Substitutions in a nanobody designed against an HTH hxlR-type domain-containing protein

The target is an HTH hxlR-type domain-containing protein from Myxococcales bacterium SG8_38_1.

Target sequence: MHRRSECPIAYGLDLFGDRWSLLIVRDIALRGKHNYCEFETAGEGIATNILASRLKHLVGLRIVEKVRDPEHGSKRIYRLTQKGIDLLPVILEIIVWSAKHDPESPVSKAFLRRATRDRAGLLAEMSDAASRA

Starting nanobody, numbered sequentially along the chain: QVQLQESGGGLVQAGGSLRLSCAASGSLSGYVALGWYRQAPGKEREFVAAIPFYENDKYADSVKGRFTISRDNAKNTVYLQMNSLKPEDTAVYYCAVRSWRSAGYDYWGQGTQVTVSS

Structure prediction before any mutation:
Amino acid sequence: MHRRSECPIAYGLDLFGDRWSLLIVRDIALRGKHNYCEFETAGEGIATNILASRLKHLVGLRIVEKVRDPEHGSKRIYRLTQKGIDLLPVILEIIVWSAKHDPESPVSKAFLRRATRDRAGLLAEMSDAASRA
Amino acid sequence: QVQLQESGGGLVQAGGSLRLSCAASGSLSGYVALGWYRQAPGKEREFVAAIPFYENDKYADSVKGRFTISRDNAKNTVYLQMNSLKPEDTAVYYCAVRSWRSAGYDYWGQGTQVTVSS
């Protein structure tokens, strides 16, 4: 990735600031999606060529990795690396911010209470689940 | 792995109500989604309702306003309250959970028959 600025926010935007990269991370970590077909049908309307390009991008950045499915040894799946798991706090803050400002937000009250009352526990659960995938 | 067992199905007249239960052999926490699906004879299994990980509960359009999904973590049980039942709701109802595990996309129960007579 060619660096355009030393700004840490710009660094993040260069890596995952497109419309799709964080949604793929979300799908893996919060929706249990693992393969191309599942990402394609996740309801965001992403075109197949864009999805393929975004997955390749995330793999190249070592945010996502392609590994052997532990229960179906002949199949390959996508999972988060530790670098990818480190994005979960960022995604959580986006969810919380969006729920505060979007009156039609689909985020459940139970999840928001948990994010408010036990944020560290929620992040630990998400991270632990993602690392076991 | 969790084992799921549905109960509460049966024969009911149109307009009636039923409550399905899905008992899990272990904790329901740690699953990314909990749901109900149904399959009528000669048709493909279709989505009915789900409790996603971070979003509001979801329902198929055909059951919105009539069915309510819920959970009781202390009892490791998922429920489907079905009101205003119609003959077209007749099906085998399956409880399902979705894990974060790559190879086990969903775990399913054995199903419970719901028959709605006119």

Every structure and binding outcome described here is computed, not measured.

The first variant changes the binder from Y to F at position 54, in CDR2, and from A to P at position 103, in CDR3. Y54 lies against target R26, L30, I95 and F111, with a backbone hydrogen bond to S108, while A103 touches target E71. Predicted affinity falls far below that of the starting design, which remains the running best. No reliable complex emerges. Proline may distort CDR3, but the pair does not isolate either substitution.

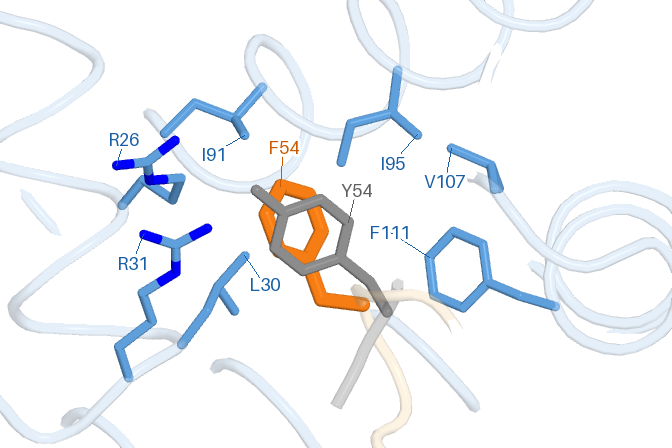
Y to F at position 54 near target R26, L30, I95 and F111, with the old side chain gray, the new one orange and target residues blue. Dashes in these pictures mark polar contacts in a single prediction; the description keeps to bonds found in a majority of the models.

The next variant combines N to D at position 56 with W to Y at position 100. N56, in CDR2, hydrogen-bonds to the backbone of target P106. W100, in CDR3, rests on target A29 and A129 and hydrogen-bonds to A29 and H34. Should both substitutions be made, recognition of the target is predicted to deteriorate sharply. The binding mode becomes uncertain. Aspartate cannot donate a side-chain hydrogen bond and tyrosine covers less surface, so either could be responsible.

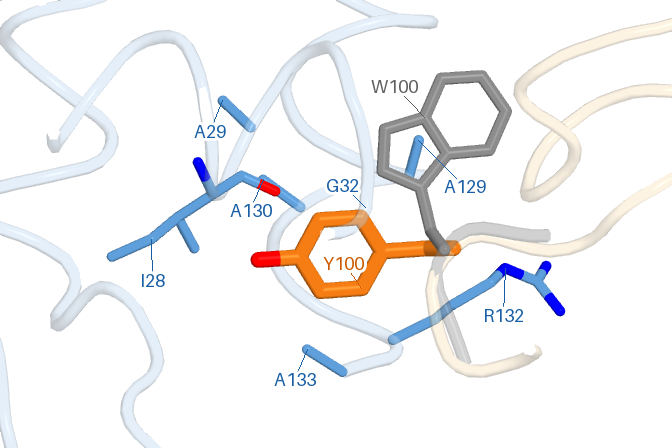
W to Y at position 100 near target A29, G32 and A129.

W to R at position 100 replaces the same tryptophan on its own. This variant's predicted affinity is seemingly much lower than that of the running best, and the binder cannot be placed reliably. A flexible, charged side chain is probably a poor replacement for a broad ring against the target's alanines.

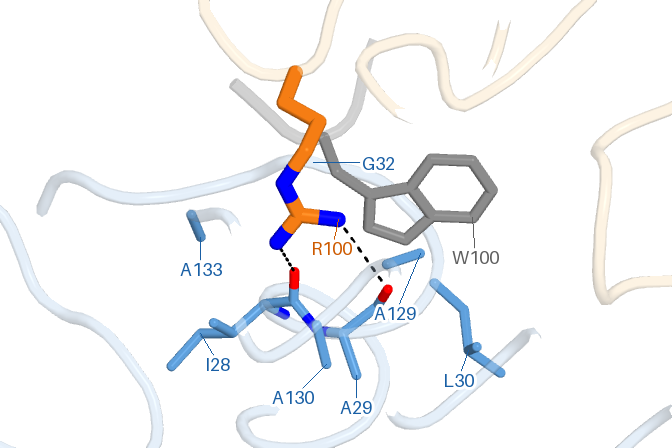
W to R at position 100 near target A29, L30 and A129.

F to H at position 53 alters a CDR2 residue that sits against target L30, F111, L122 and M126. If it is made, the binder is expected to bind far worse. No dependable structure results. The smaller, more polar ring likely suits this hydrophobic helical surface poorly.

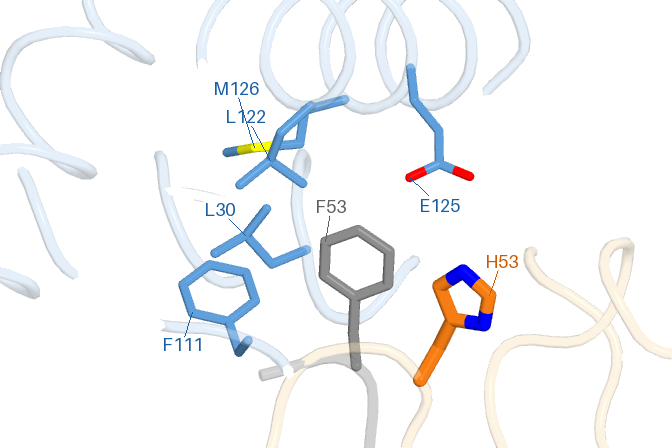
F to H at position 53 near target L30, F111, L122 and M126.

R to Y at position 98 removes a CDR3 positive charge lying close to another on target K33. If it is introduced, modelled binding weakens greatly, leaving no trustworthy pose. The starting contacts do not explain this, although the arginine may be useful near the acidic target E38.

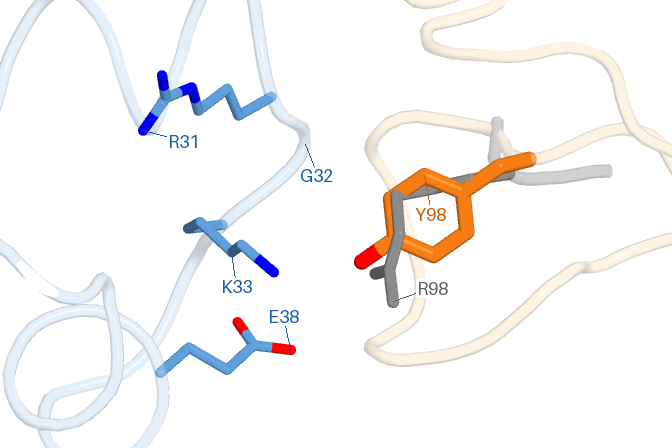
R to Y at position 98 near target K33 and E38.

Another variant pairs Y to Q at position 54, replacing the ring against target L30, I95 and F111, with A to Y at position 103, beside target E71. When introduced into this binder, the pair severely impairs predicted binding. With no credible complex to inspect, both lost aromatic packing at 54 and crowding at 103 are plausible causes.

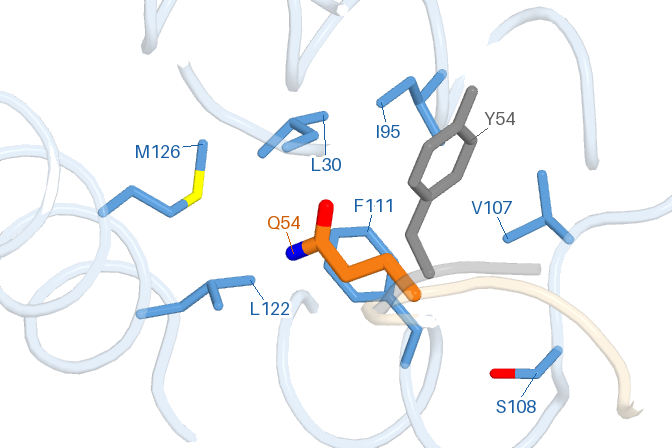
Y to Q at position 54, laid onto the earlier design's pose, near target L30, I95 and F111.

F to Y at position 53 comes with S to N at position 102. F53 occupies the hydrophobic patch around target L30 and F111, whereas S102, in CDR3, only grazes target H34, P70 and I77. Predicted affinity increases, and this variant becomes the running best. Y53 keeps the packing and adds a hydrogen bond to target E125, while N102 touches and hydrogen-bonds to target E71. Binder A103 leaves E71, and binder Y105 gains contact with target H72. Either new hydrogen bond could contribute.

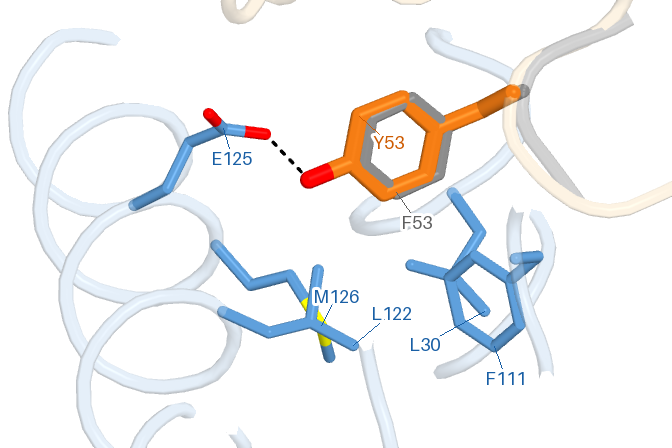
F to Y at position 53 near target L30, F111, L122, E125 and M126.

Y to M at position 53 replaces the ring that now spans the patch and reaches target E125. Should it be made, predicted recognition deteriorates markedly. M53 retains only target L30, and binder W100 trades its hydrogen bond to target A29 for packing on H34. Hydrophobicity alone appears insufficient without a broad ring.

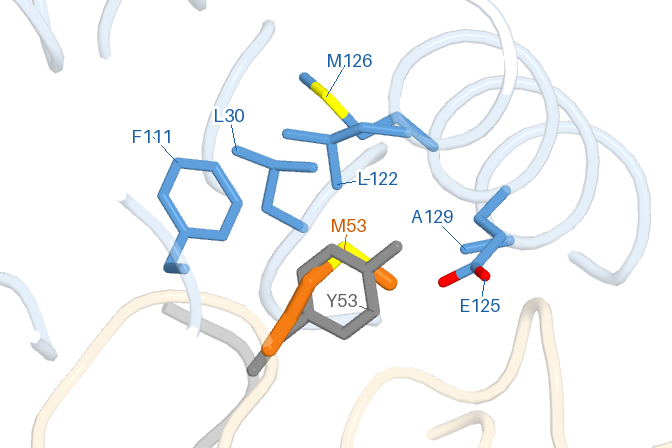
Y to M at position 53 near target L30, F111, E125 and M126.

G to Y at position 104 and Y to H at position 105 alter adjacent CDR3 residues. G104 skims target G32, H34 and E38, and Y105 lies against target E71 and H72. The variant's computed affinity is seemingly about the same as that of the running best, which is retained. Y104 contacts target H34 and I77, with a backbone hydrogen bond to H34, and H105 hydrogen-bonds to target E71. Losing the H72 contact and the bond from binder W100 to target A29 may offset these gains.

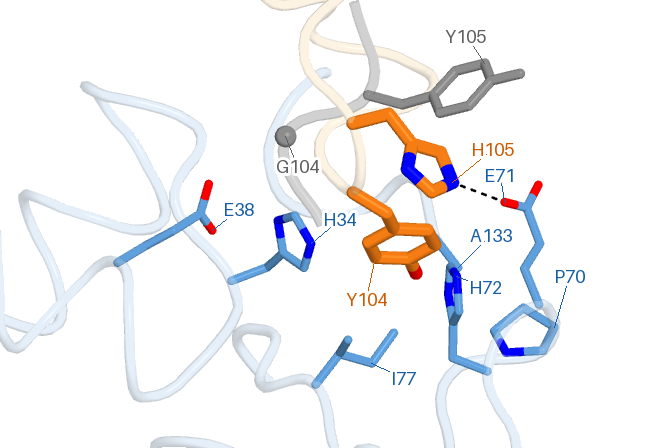
G to Y at position 104 and Y to H at position 105 near target H34, E71, H72 and I77.

N to L at position 56 removes the amide beside target P106, and G to L at position 104 enlarges the glycine near target H34. If both are made, the binder is predicted to bind much worse, with no well-defined pose. Position 104 has already accommodated tyrosine, so suspicion falls on the lost N56 side-chain hydrogen bond, though this is not isolated.

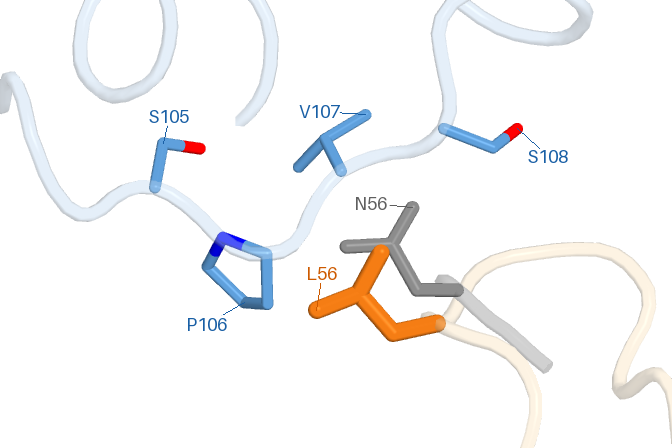
N to L at position 56 near target S105, P106, V107 and S108.

Y to R at position 54 replaces a ring that packs against target R26, L30, I95 and F111 and, in the running best, hydrogen-bonds to R31. If it is introduced, binding is expected to weaken drastically. No convincing complex forms. A positive charge is probably unwelcome in a largely nonpolar site bordered by target arginines.

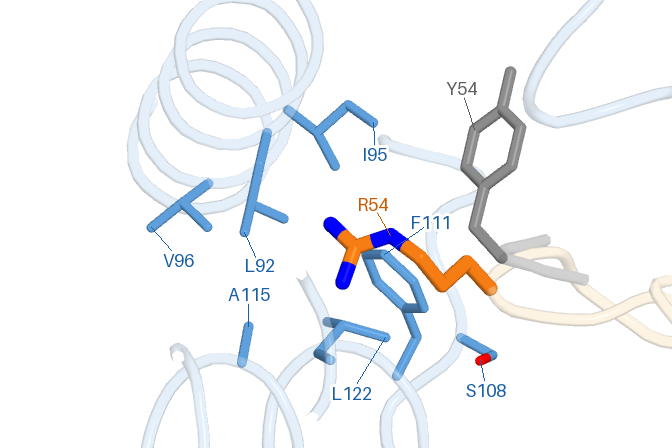
Y to R at position 54, laid onto the earlier design's pose, near target I95, S108 and F111.

Y to V at position 53 and N to S at position 102 replace the residues that hydrogen-bond to target E125 and E71, respectively. When introduced, they strongly impair modelled binding, and the binder's placement is uncertain. Serine at 102 was compatible with the starting complex, so the likelier cause is that valine is too short to cover the hydrophobic patch.

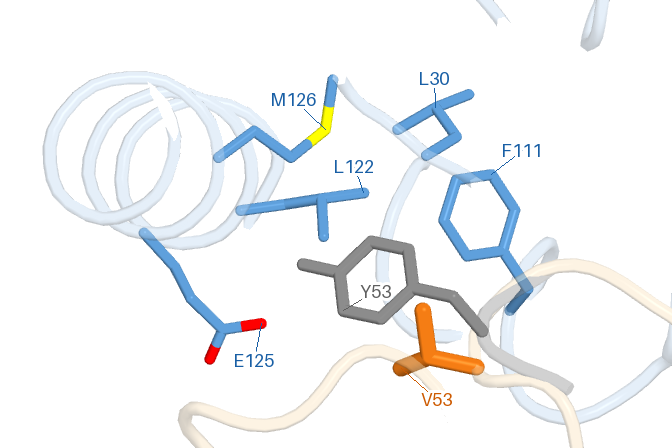
Y to V at position 53, laid onto the earlier design's pose, near target L30, F111 and M126.

A to G at position 103 accompanies Y to H at position 105. A103 now rests on target H34, and Y105 on target E71 and H72. Predicted affinity increases, making this variant the running best. G103 only brushes target H34 and I77, H105 stays against E71, and binder Y54 loses its hydrogen bond to target R31. The contacts do not explain the gain; the smaller residues may let CDR3 settle more comfortably.

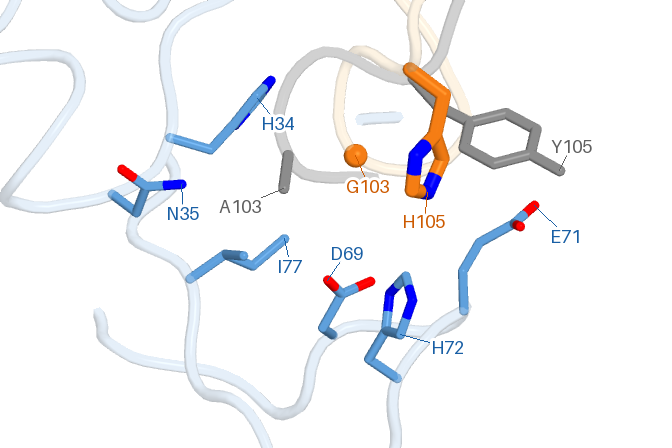
A to G at position 103 and Y to H at position 105 near target H34, D69, E71 and H72.

Y to F at position 54, this time alone, removes the hydroxyl from the ring against target R26, L30, I95 and F111. Should it be made, recognition is predicted to improve, and the substitution is carried forward. F54 preserves the packing and the backbone hydrogen bond to target S108, while binder H105 gains a hydrogen bond to target D69. The hydroxyl, no longer bonded to R31, may have been costly to bury. This also points to proline as the problem in the first variant, although the background differs.

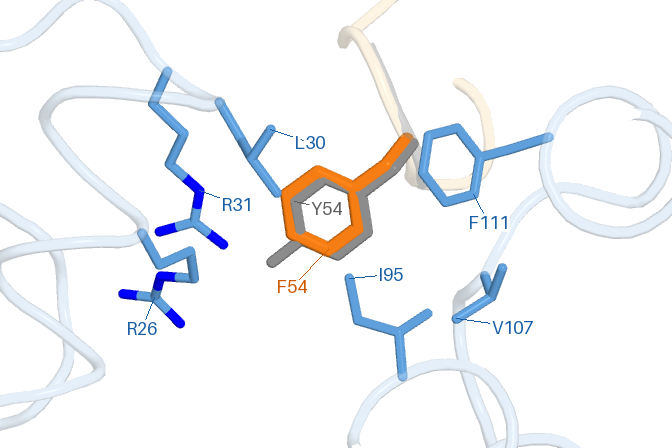
Y to F at position 54 near target R26, L30, I95 and F111.

F to Y at position 54 restores that hydroxyl, together with H to S at position 105, which replaces the ring contacting target D69 and E71. The variant's predicted affinity is seemingly lower than that of the running best. Y54 makes the same contacts as F54, but S105 scarcely reaches E71. Binder R101 and G104 gain contacts with target A133 and H34, respectively, while binder R98 loses its hydrogen bond to target G32 and its salt bridge to E38. Both substitutions may contribute.

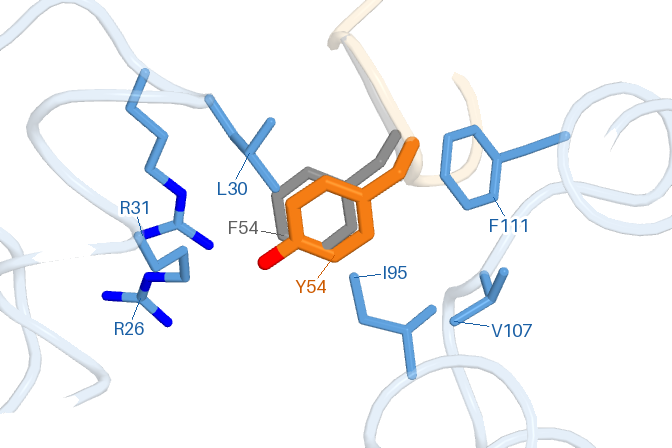
F to Y at position 54 near target R26, L30, R31 and F111.

H to S at position 105 alone replaces the same histidine while keeping F54. If it is made, the binder is predicted to bind far worse. S105 hydrogen-bonds to target E71 but loses the packing there and the bond to D69, suggesting that serine is too small for this loop. The contacts do not show why the loss exceeds that of the preceding pair.

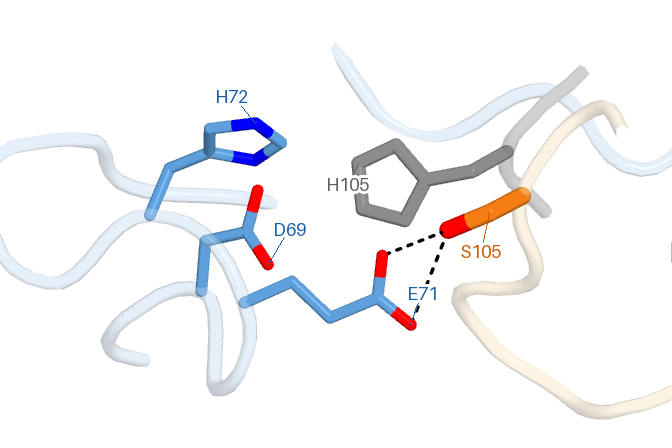
H to S at position 105 near target D69, E71 and H72.

The best design overall carries Y53, F54, N102, G103 and H105. It has a confidently modelled interface and is predicted to bind far better than the starting design.

Final sequence: QVQLQESGGGLVQAGGSLRLSCAASGSLSGYVALGWYRQAPGKEREFVAAIPYFENDKYADSVKGRFTISRDNAKNTVYLQMNSLKPEDTAVYYCAVRSWRNGGHDYWGQGTQVTVSS

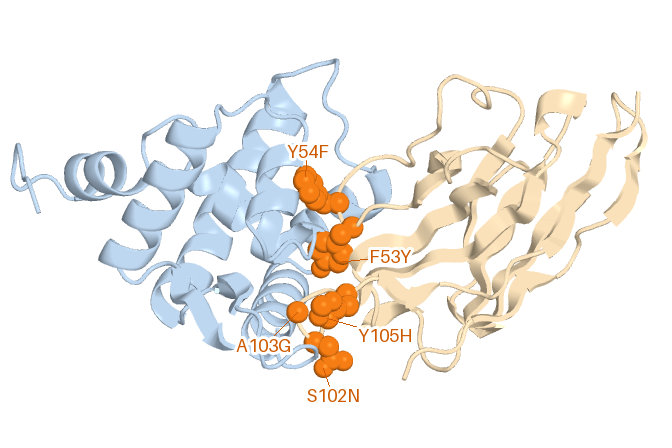
The whole final complex, with the target pale blue, the binder pale orange and side chains that differ from the start as orange spheres.

The predictions favor large aromatic rings at binder positions 53 and 54, covering the target's hydrophobic surface around L30, I95, F111 and M126. Tyrosine at 53 also reaches target E125, while phenylalanine is preferred at 54. Around this core, the binder keeps V32 against target L30 and R31, E55 in a salt bridge with R31, and the N56 amide against the backbone of P106.

In CDR3, the predictions favor R98 paired with target E38, the broad W100 ring on target A129, and polar N102 and H105 against the acidic target loop bearing D69 and E71. Small residues suit position 103, though N102 and G103 were each introduced only alongside another substitution. The predictions disfavor histidine or methionine at 53, arginine at 54 or 100, tyrosine at 98 and serine at 105. On evidence from paired substitutions only, they also argue against valine at 53, glutamine at 54, tyrosine at 100, replacing N56, and proline or tyrosine at 103.